# Substitutions in a minibinder against a helix-turn-helix protein

The target is a helix-turn-helix DNA binding protein from Emilbogenvirinae, or possibly one domain of it.

Target sequence: MNKREEGVMARTKNRGVLISLEQAAEVIGVHDYTLRRAVIEGMKSLRIAQTSGNHRRVYLDQILDNHDQIVSELSRRRENTRWEDKPVEIDPDKSGKLRQVLRETVDANTAAMELGVSRPTLRRWEREGKIVGTRPLGPKQVRYYRQSIEALADSQVVSA

Starting minibinder: HLTPAQELLAEIREYAREYSDDEEFASLARRIARRLARAIERNGGEASPEEVAELYREFERFKAQRPDPDEAIDDIMQEFEQLEVEIREEQ

Predicted complex (target, then binder):
Amino acid sequence: MNKREEGVMARTKNRGVLISLEQAAEVIGVHDYTLRRAVIEGMKSLRIAQTSGNHRRVYLDQILDNHDQIVSELSRRRENTRWEDKPVEIDPDKSGKLRQVLRETVDANTAAMELGVSRPTLRRWEREGKIVGTRPLGPKQVRYYRQSIEALADSQVVSA
Amino acid sequence: HLTPAQELLAEIREYAREYSDDEEFASLARRIARRLARAIERNGGEASPEEVAELYREFERFKAQRPDPDEAIDDIMQEFEQLEVEIREEQ
């Protein structure tokens, strides 16, 4: 039996974390209203997932992978649509730092898969200081630094 | 091989065991696990998105009744939301 079968296995499929449109706007670097209007009007560069409660969600990785395309579409829609109610508000320093942290980290499912442990074990290791986590999108969504995962994985494989 | 719904069921049962000193949470988790298990059986190994959404709302209601809800409740709620989306995309 390999170590991936010794406890509750991490999920075999992982499409990344779902985030709200409000969080998505923050990661993109636009005002929440700007993104909501574009979504209602059928924007194409960001695929929307809906739940039965009609909550709009998006996969975070779409934004990280396609940021330039998304910003380009939002800019074009602003020019072609009279969005006179609110200006687009961009804080590129804050959103740029946020995106950098998100790229330097992975979600909990990915970390658990890479380390061959369950999510509860991973949370215990964080509390014990064995792995470094951060919560850039709020307290509900822990992410783990790639360097910390690599360091921990290397310490588990090092022979005496 | 487990389906995504079966994987979530196993995870909820682990949370119930790890949080056994919080009887209100552990009792809820066990109750939800039984309901998810029945939904999986009714649907041949998966659950319907409507059944998954109802279970999400049970955790949401429980969270709303607590003054300082444990972070694990949010983790589980996110897993139910993820499962619902995955099921809808497979349909």

Every structure here is computed, and every verdict on binding comes from a prediction of the interface rather than a measurement.

1. Problem: On binder helix 4, V85 rests against target L18 and A49, while E89 forms salt bridges with target R15 and R47. What happens with V85→W and E89→Y? Solution: The pair is predicted to diminish binding, so the starting design remains the baseline. The variant has no reliable modelled placement. Tryptophan may be too bulky for a site that fits valine, though its effect cannot be separated from the tyrosine's.

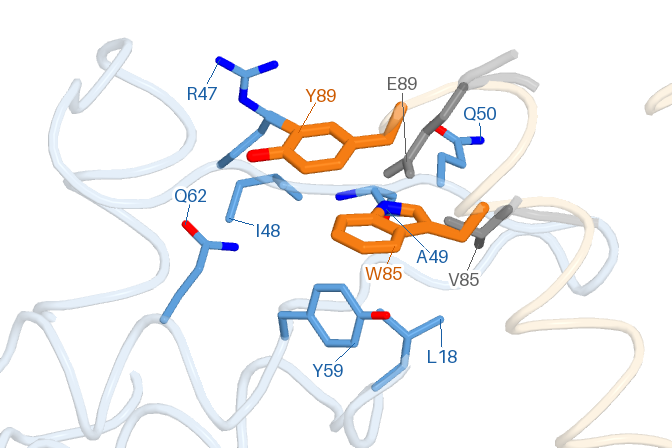
V85→W and E89→Y, with old side chains in gray, new ones in orange and target residues, including L18, R47, A49 and Y59, in blue. In every panel, a dashed line is a polar contact in that particular model; some don't hold up in repeat predictions, and the text doesn't count them.

2. Problem: E11, on binder helix 1, lies against target R119 and pairs with its charge. How does E11→Y fare? Solution: It comes out far behind in the prediction. Losing the salt bridge or having to accommodate tyrosine's ring and hydroxyl could matter, but without a dependable pose the cause stays open.

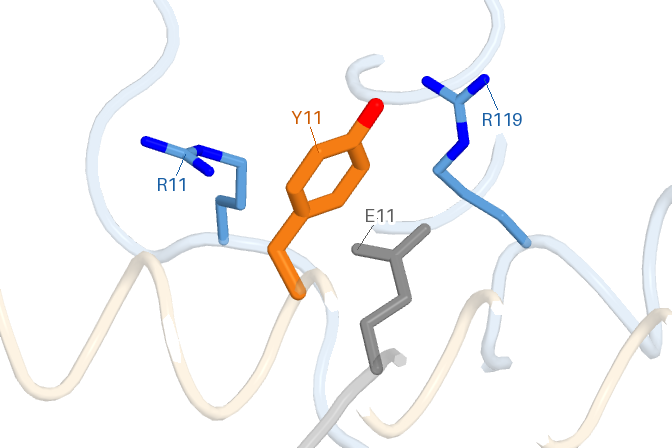
E11→Y overlaid on the earlier pose, near target R11 and R119.

3. Problem: Binder E18, on helix 1, touches target P120, and K63, on helix 3, sits near the similarly charged target K140. What do E18→L and K63→R do? Solution: The result is a large predicted loss, and the new contacts are uncertain. Leucine removes a polar group, while arginine keeps the possible repulsion on a larger side chain. Either could be responsible.

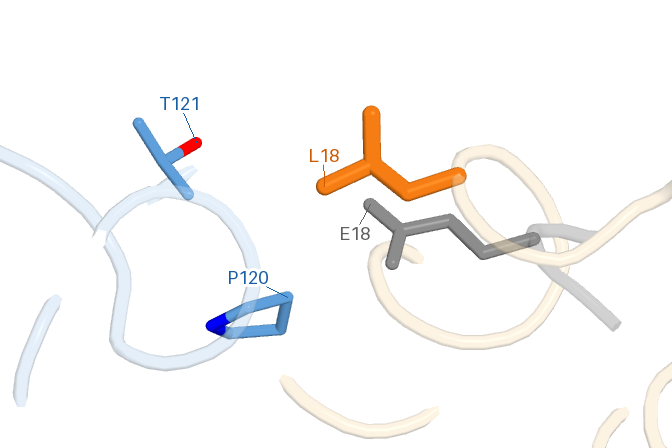
E18→L beside target P120 and T121.

4. Problem: Binder Y15, on helix 1, also leans on target P120. What follows from Y15→R? Solution: The calculation strongly disfavors it and settles on no clear placement. Aromatic rings stack well on proline, so the substitution probably costs useful packing. It may also bring positive charge too close to target R119 and R123.

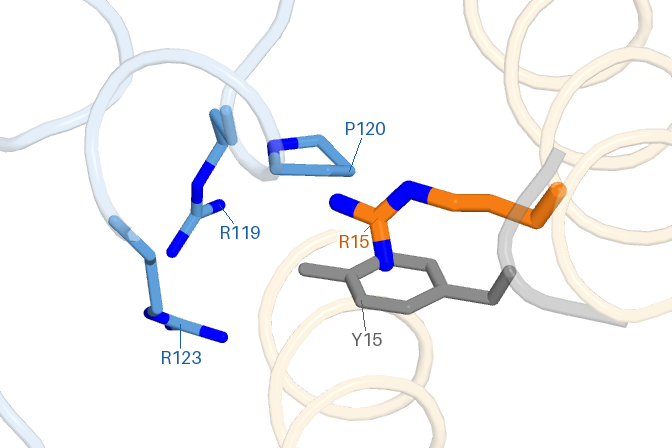
Y15→R with target R119, P120 and R123.

5. Problem: E84, on binder helix 4, contacts target T51 and hydrogen bonds to the backbone and side chain of target S52. What is the effect of E84→F? Solution: The predicted effect is strongly negative. No trustworthy pose emerges, but phenylalanine's side chain cannot make those hydrogen bonds, which suggests that this polar patch needs an acceptor.

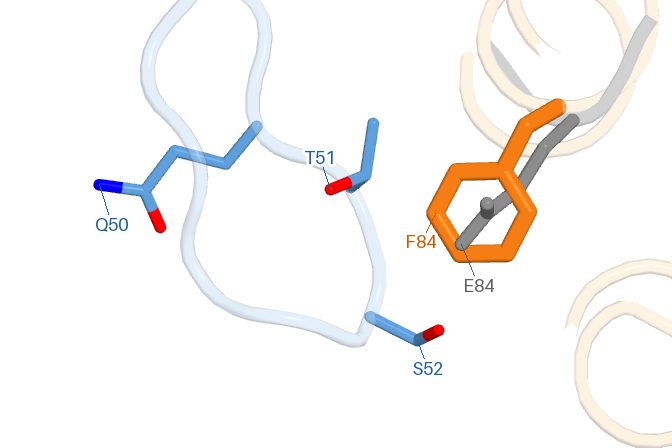
E84→F superimposed on the earlier pose, beside target Q50, T51 and S52.

6. Problem: On binder helix 4, E71 forms salt bridges with target R123 and R135, as E86 does with target R11. What comes of E71→Q and E86→Q? Solution: This variant comes out behind in the prediction, with its position unresolved. Glutamine keeps roughly the shape of glutamate but drops the charge, so reduced attraction to the arginines is a plausible cause at either site.

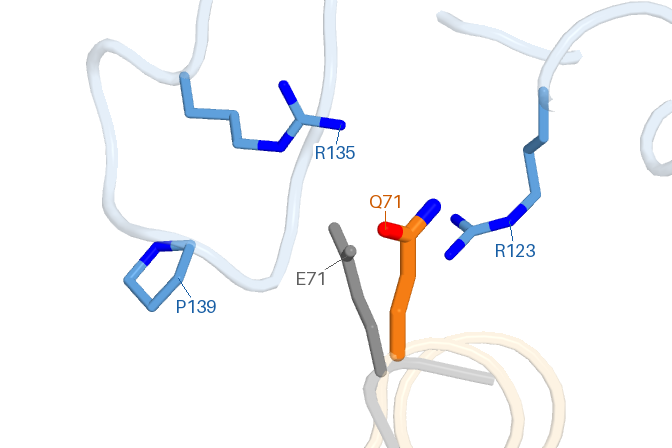
E71→Q laid onto the earlier pose, near target R123, R135 and P139.

7. Problem: On binder helix 1, L8 makes no lasting contact with the target, while E14 meets target P120. How do L8→M and E14→D perform? Solution: They are predicted to diminish binding sharply. There are no reliable contacts to explain it. The shorter aspartate might reach the target less well, or methionine might disturb the binder's own packing.

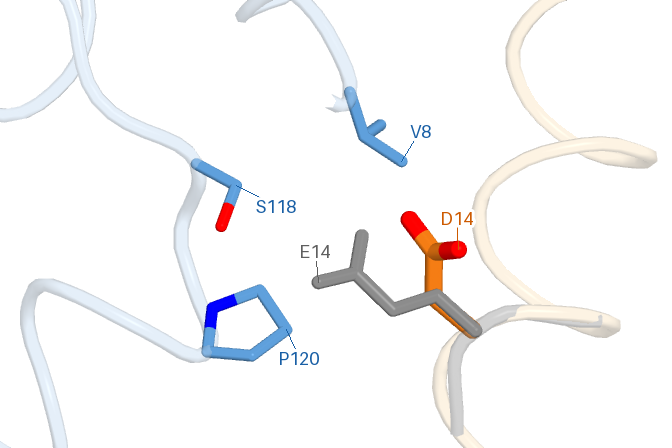
E14→D overlaid on the earlier pose, with target V8, S118 and P120.

8. Problem: Near the end of binder helix 4, R88 lies against target S52, and E89 pairs with target R15 and R47. What about R88→H with E89→A? Solution: A large predicted loss follows, with no well-defined complex. Both side chains get shorter and give up their full charge, perhaps leaving this end of the helix with little hold on the target.

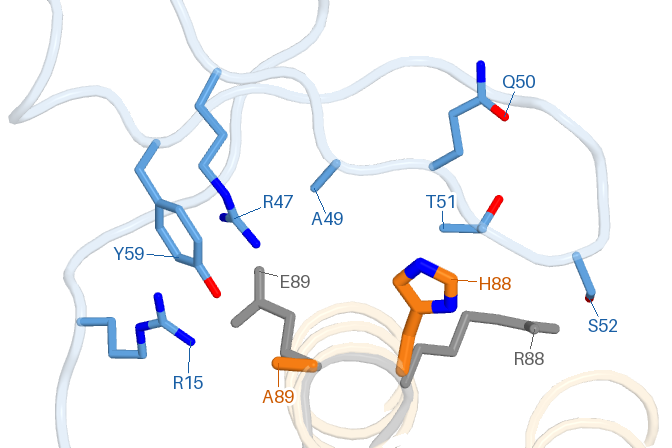
R88→H and E89→A placed on the earlier pose, near target R15, R47, S52 and Y59.

9. Problem: Binder E11 pairs with target R119, and the binder's own R57, on helix 3, only grazes target S52. What happens when E11→Y is combined with R57→H? Solution: The combination is disfavored by the calculation. The loss is milder than with E11→Y alone, but neither variant can be placed with confidence, so the difference is unexplained.

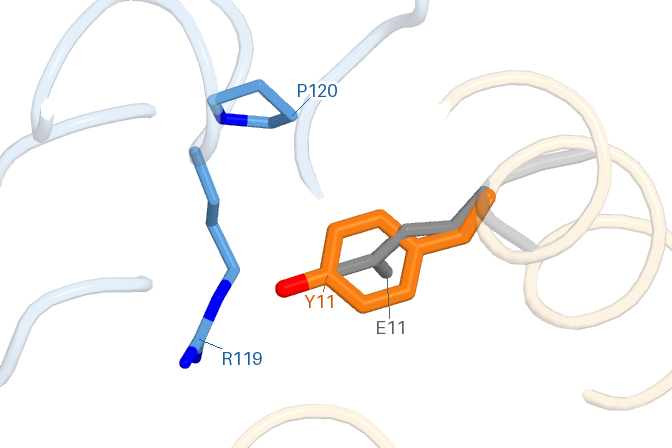
E11→Y superimposed on the earlier pose, beside target R119 and P120.

10. Problem: Binder A53, on helix 3, brushes target S52. E81, on helix 4, rests against target T51 and R57 and forms a salt bridge with the latter. How do A53→T and E81→S fare? Solution: The predicted effect is negative, and the starting design is still the baseline. The pose is uncertain, but serine lacks glutamate's reach and charge, a likely handicap beside an arginine. Threonine, a poorer helix former than alanine, may contribute.

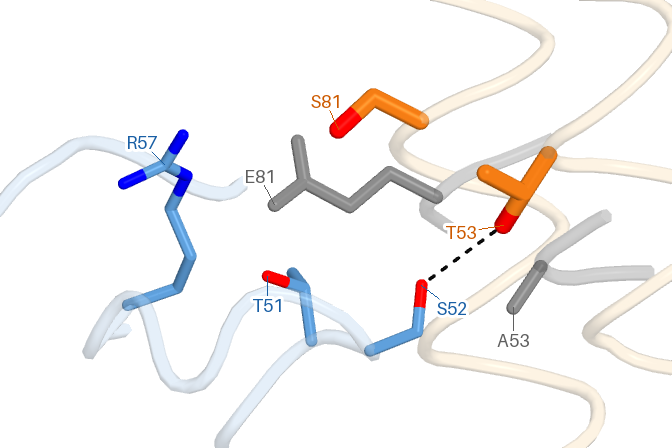
E81→S and A53→T with target T51, S52 and R57.

11. Problem: Binder E11 has its packing and salt bridge with target R119, while P49, on helix 3, has no consistent target contact. What do E11→F and P49→V bring? Solution: They are predicted to boost binding, and both enter the baseline. F11 lies against target R119. Binder E81 gains a hydrogen bond to target H55 but stops packing against target R57, and binder E71 loses its bridge to target R135. An aromatic face can pair well with arginine, yet tyrosine at this position brings predicted losses. The missing hydroxyl may be the difference, or the gain may come from valine changing the start of helix 3.

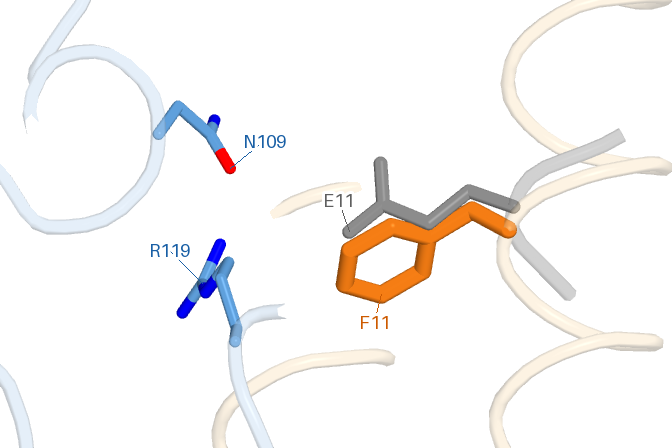
E11→F beside target N109 and R119.

12. Problem: Binder S48 sits in the loop just before helix 3 and has no regular partner on the target. Does S48→T matter? Solution: It comes out ahead in the prediction and is carried forward. T48 has no regular partner either, but the binder shifts, losing the hydrogen bond from E81 to target H55 and packing between V85 and target Y59. The contacts do not explain the gain. Threonine's extra methyl group might alter the loop and the way the helices sit.

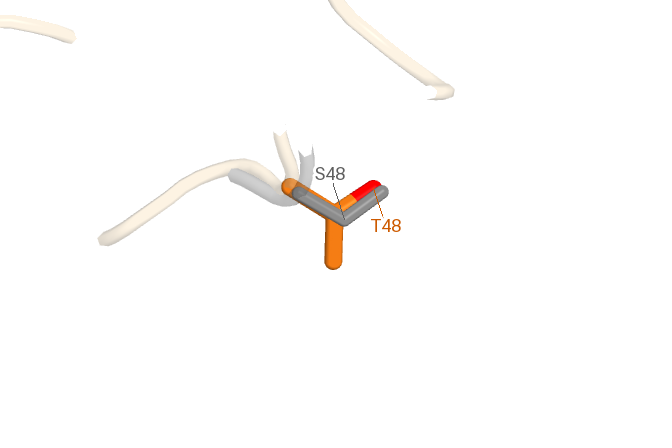
S48→T, with no target residue near enough to draw.

13. Problem: Binder A10, on helix 1, makes no stable target contact, and E81 now touches target T51 and R57, keeping its salt bridge. What results from A10→F and E81→D? Solution: This is a predicted loss, and neither is kept. F10 reaches the target's A10. D81 retains the salt bridge but not the packing, and binder E14 loses a hydrogen bond to target S118. Length may matter as well as charge at position 81, although the new phenylalanine could share the blame.

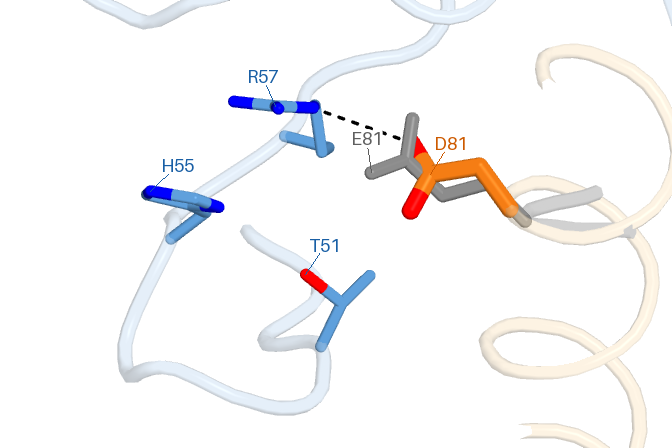
E81→D with target T51, H55 and R57.

14. Problem: Binder K63 remains close to target K140, while E84 nestles against target T51 and S52 and hydrogen bonds to the serine. How do K63→A and E84→R compare with the baseline? Solution: They come out far behind in the prediction. The binder adopts a different pose in which neither new residue holds a target contact. As with E84→F, the lost hydrogen bonds are a likely cause, and any relief from removing the lysine's charge appears insufficient.

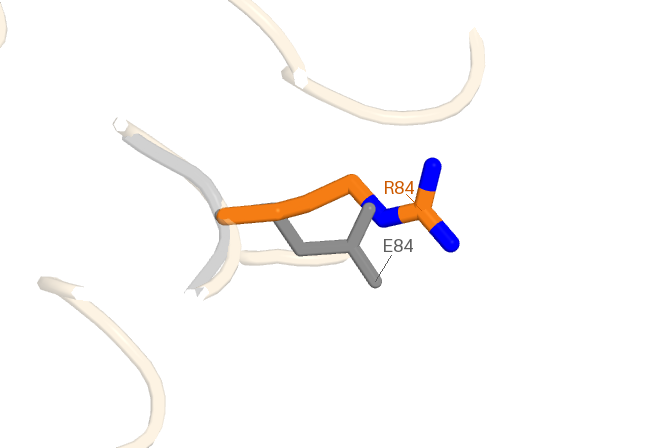
E84→R with the old binder laid onto the new pose and no target residue within drawing range.

15. Problem: On binder helix 4, E79 hydrogen bonds to target N109 and forms a salt bridge with target R119. R88 now only skims target Q50, T51 and S52. What do E79→S and R88→T change? Solution: The calculation heavily disfavors them, and the baseline stands. S79 hydrogen bonds to target R119, while T88 has no persistent contact. The pose moves, bringing binder V85 against target Y59 but costing the packing of binder Y19 on target P120 and binder D75 on target R119. A neutral hydrogen bond may be a poor replacement for the salt bridge, though T88 could also matter.

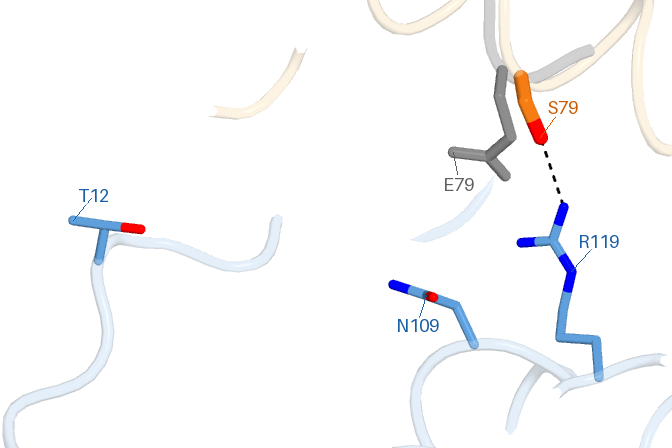
E79→S near target T12, N109 and R119.

16. Problem: On binder helix 4, Q82 touches target L18, and E89 now has a salt bridge with target R15 and a hydrogen bond to target Y59. What happens with Q82→R and E89→F? Solution: The predicted effect is positive, and both are kept. R82 stays against target L18. F89 settles against target R47, I48, A49 and Y59, and its backbone hydrogen bonds to R47. Binder V85 gains packing with target Y59, binder R88 hydrogen bonds to the backbone of target Q50, and binder E18 replaces E14 as the partner of target S118. The ring's broad packing plausibly outweighs the lost polar contacts, but neither substitution is tested alone. The earlier predicted loss with E89→Y may reflect its hydroxyl, the accompanying V85→W or the different baseline.

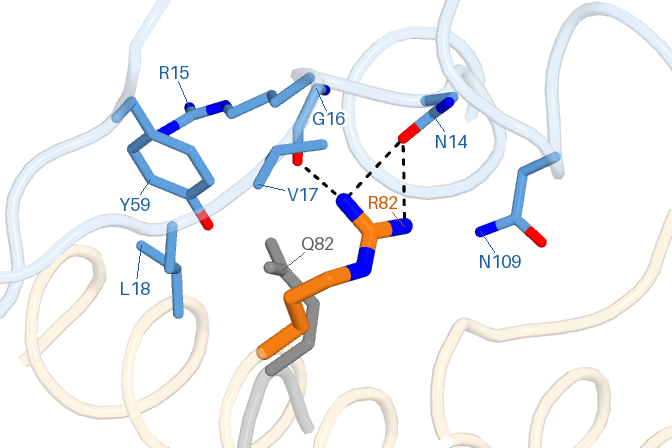
Q82→R among target residues including R15, G16, L18, Y59 and N109.

The best design is variant 16, which carries E11→F, S48→T, P49→V, Q82→R and E89→F. It comes out far ahead of the start in the prediction, and its interface is modelled with confidence.

Final sequence: HLTPAQELLAFIREYAREYSDDEEFASLARRIARRLARAIERNGGEATVEEVAELYREFERFKAQRPDPDEAIDDIMQEFERLEVEIRFEQ

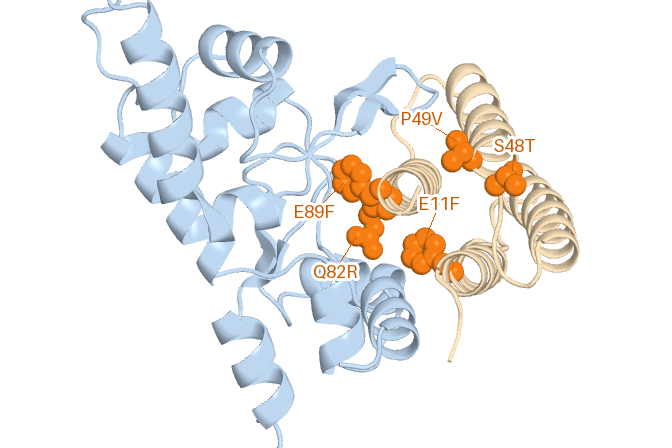
The final complex, with the target in pale blue, the binder in pale orange and side chains that differ from the start as orange spheres.

## What this target wants from a binder

The predictions favor an interface built from binder helices 1 and 4. Helix 1 supplies aromatic packing, with F11 against target R119 and Y15 and Y19 against target P120, while E18 hydrogen bonds to target S118.

Along helix 4, they favor acids facing basic and polar target residues. Binder E71 and D75 pair with target R123, and D75 and E79 with target R119. A full-length glutamate appears to suit position 81, beside target T51 and R57, and E84 accepts hydrogen bonds from target S52. Toward the helix's end the preference turns nonpolar, with compact V85 and aromatic F89 covering the patch around target L18, A49 and Y59. Binder R82 and R88 flank that patch.

The case for keeping binder Y15 and E84, and for threonine at loop position 48, rests on single substitutions. Most other preferences are inferred from paired changes or modelled contacts. On that evidence, the predictions argue against tyrosine at binder position 11, arginine at 15 and phenylalanine or arginine at 84. More tentatively, they disfavor tryptophan at 85, shorter side chains at 79, 81 or 88, and neutralizing E71 and E86 together.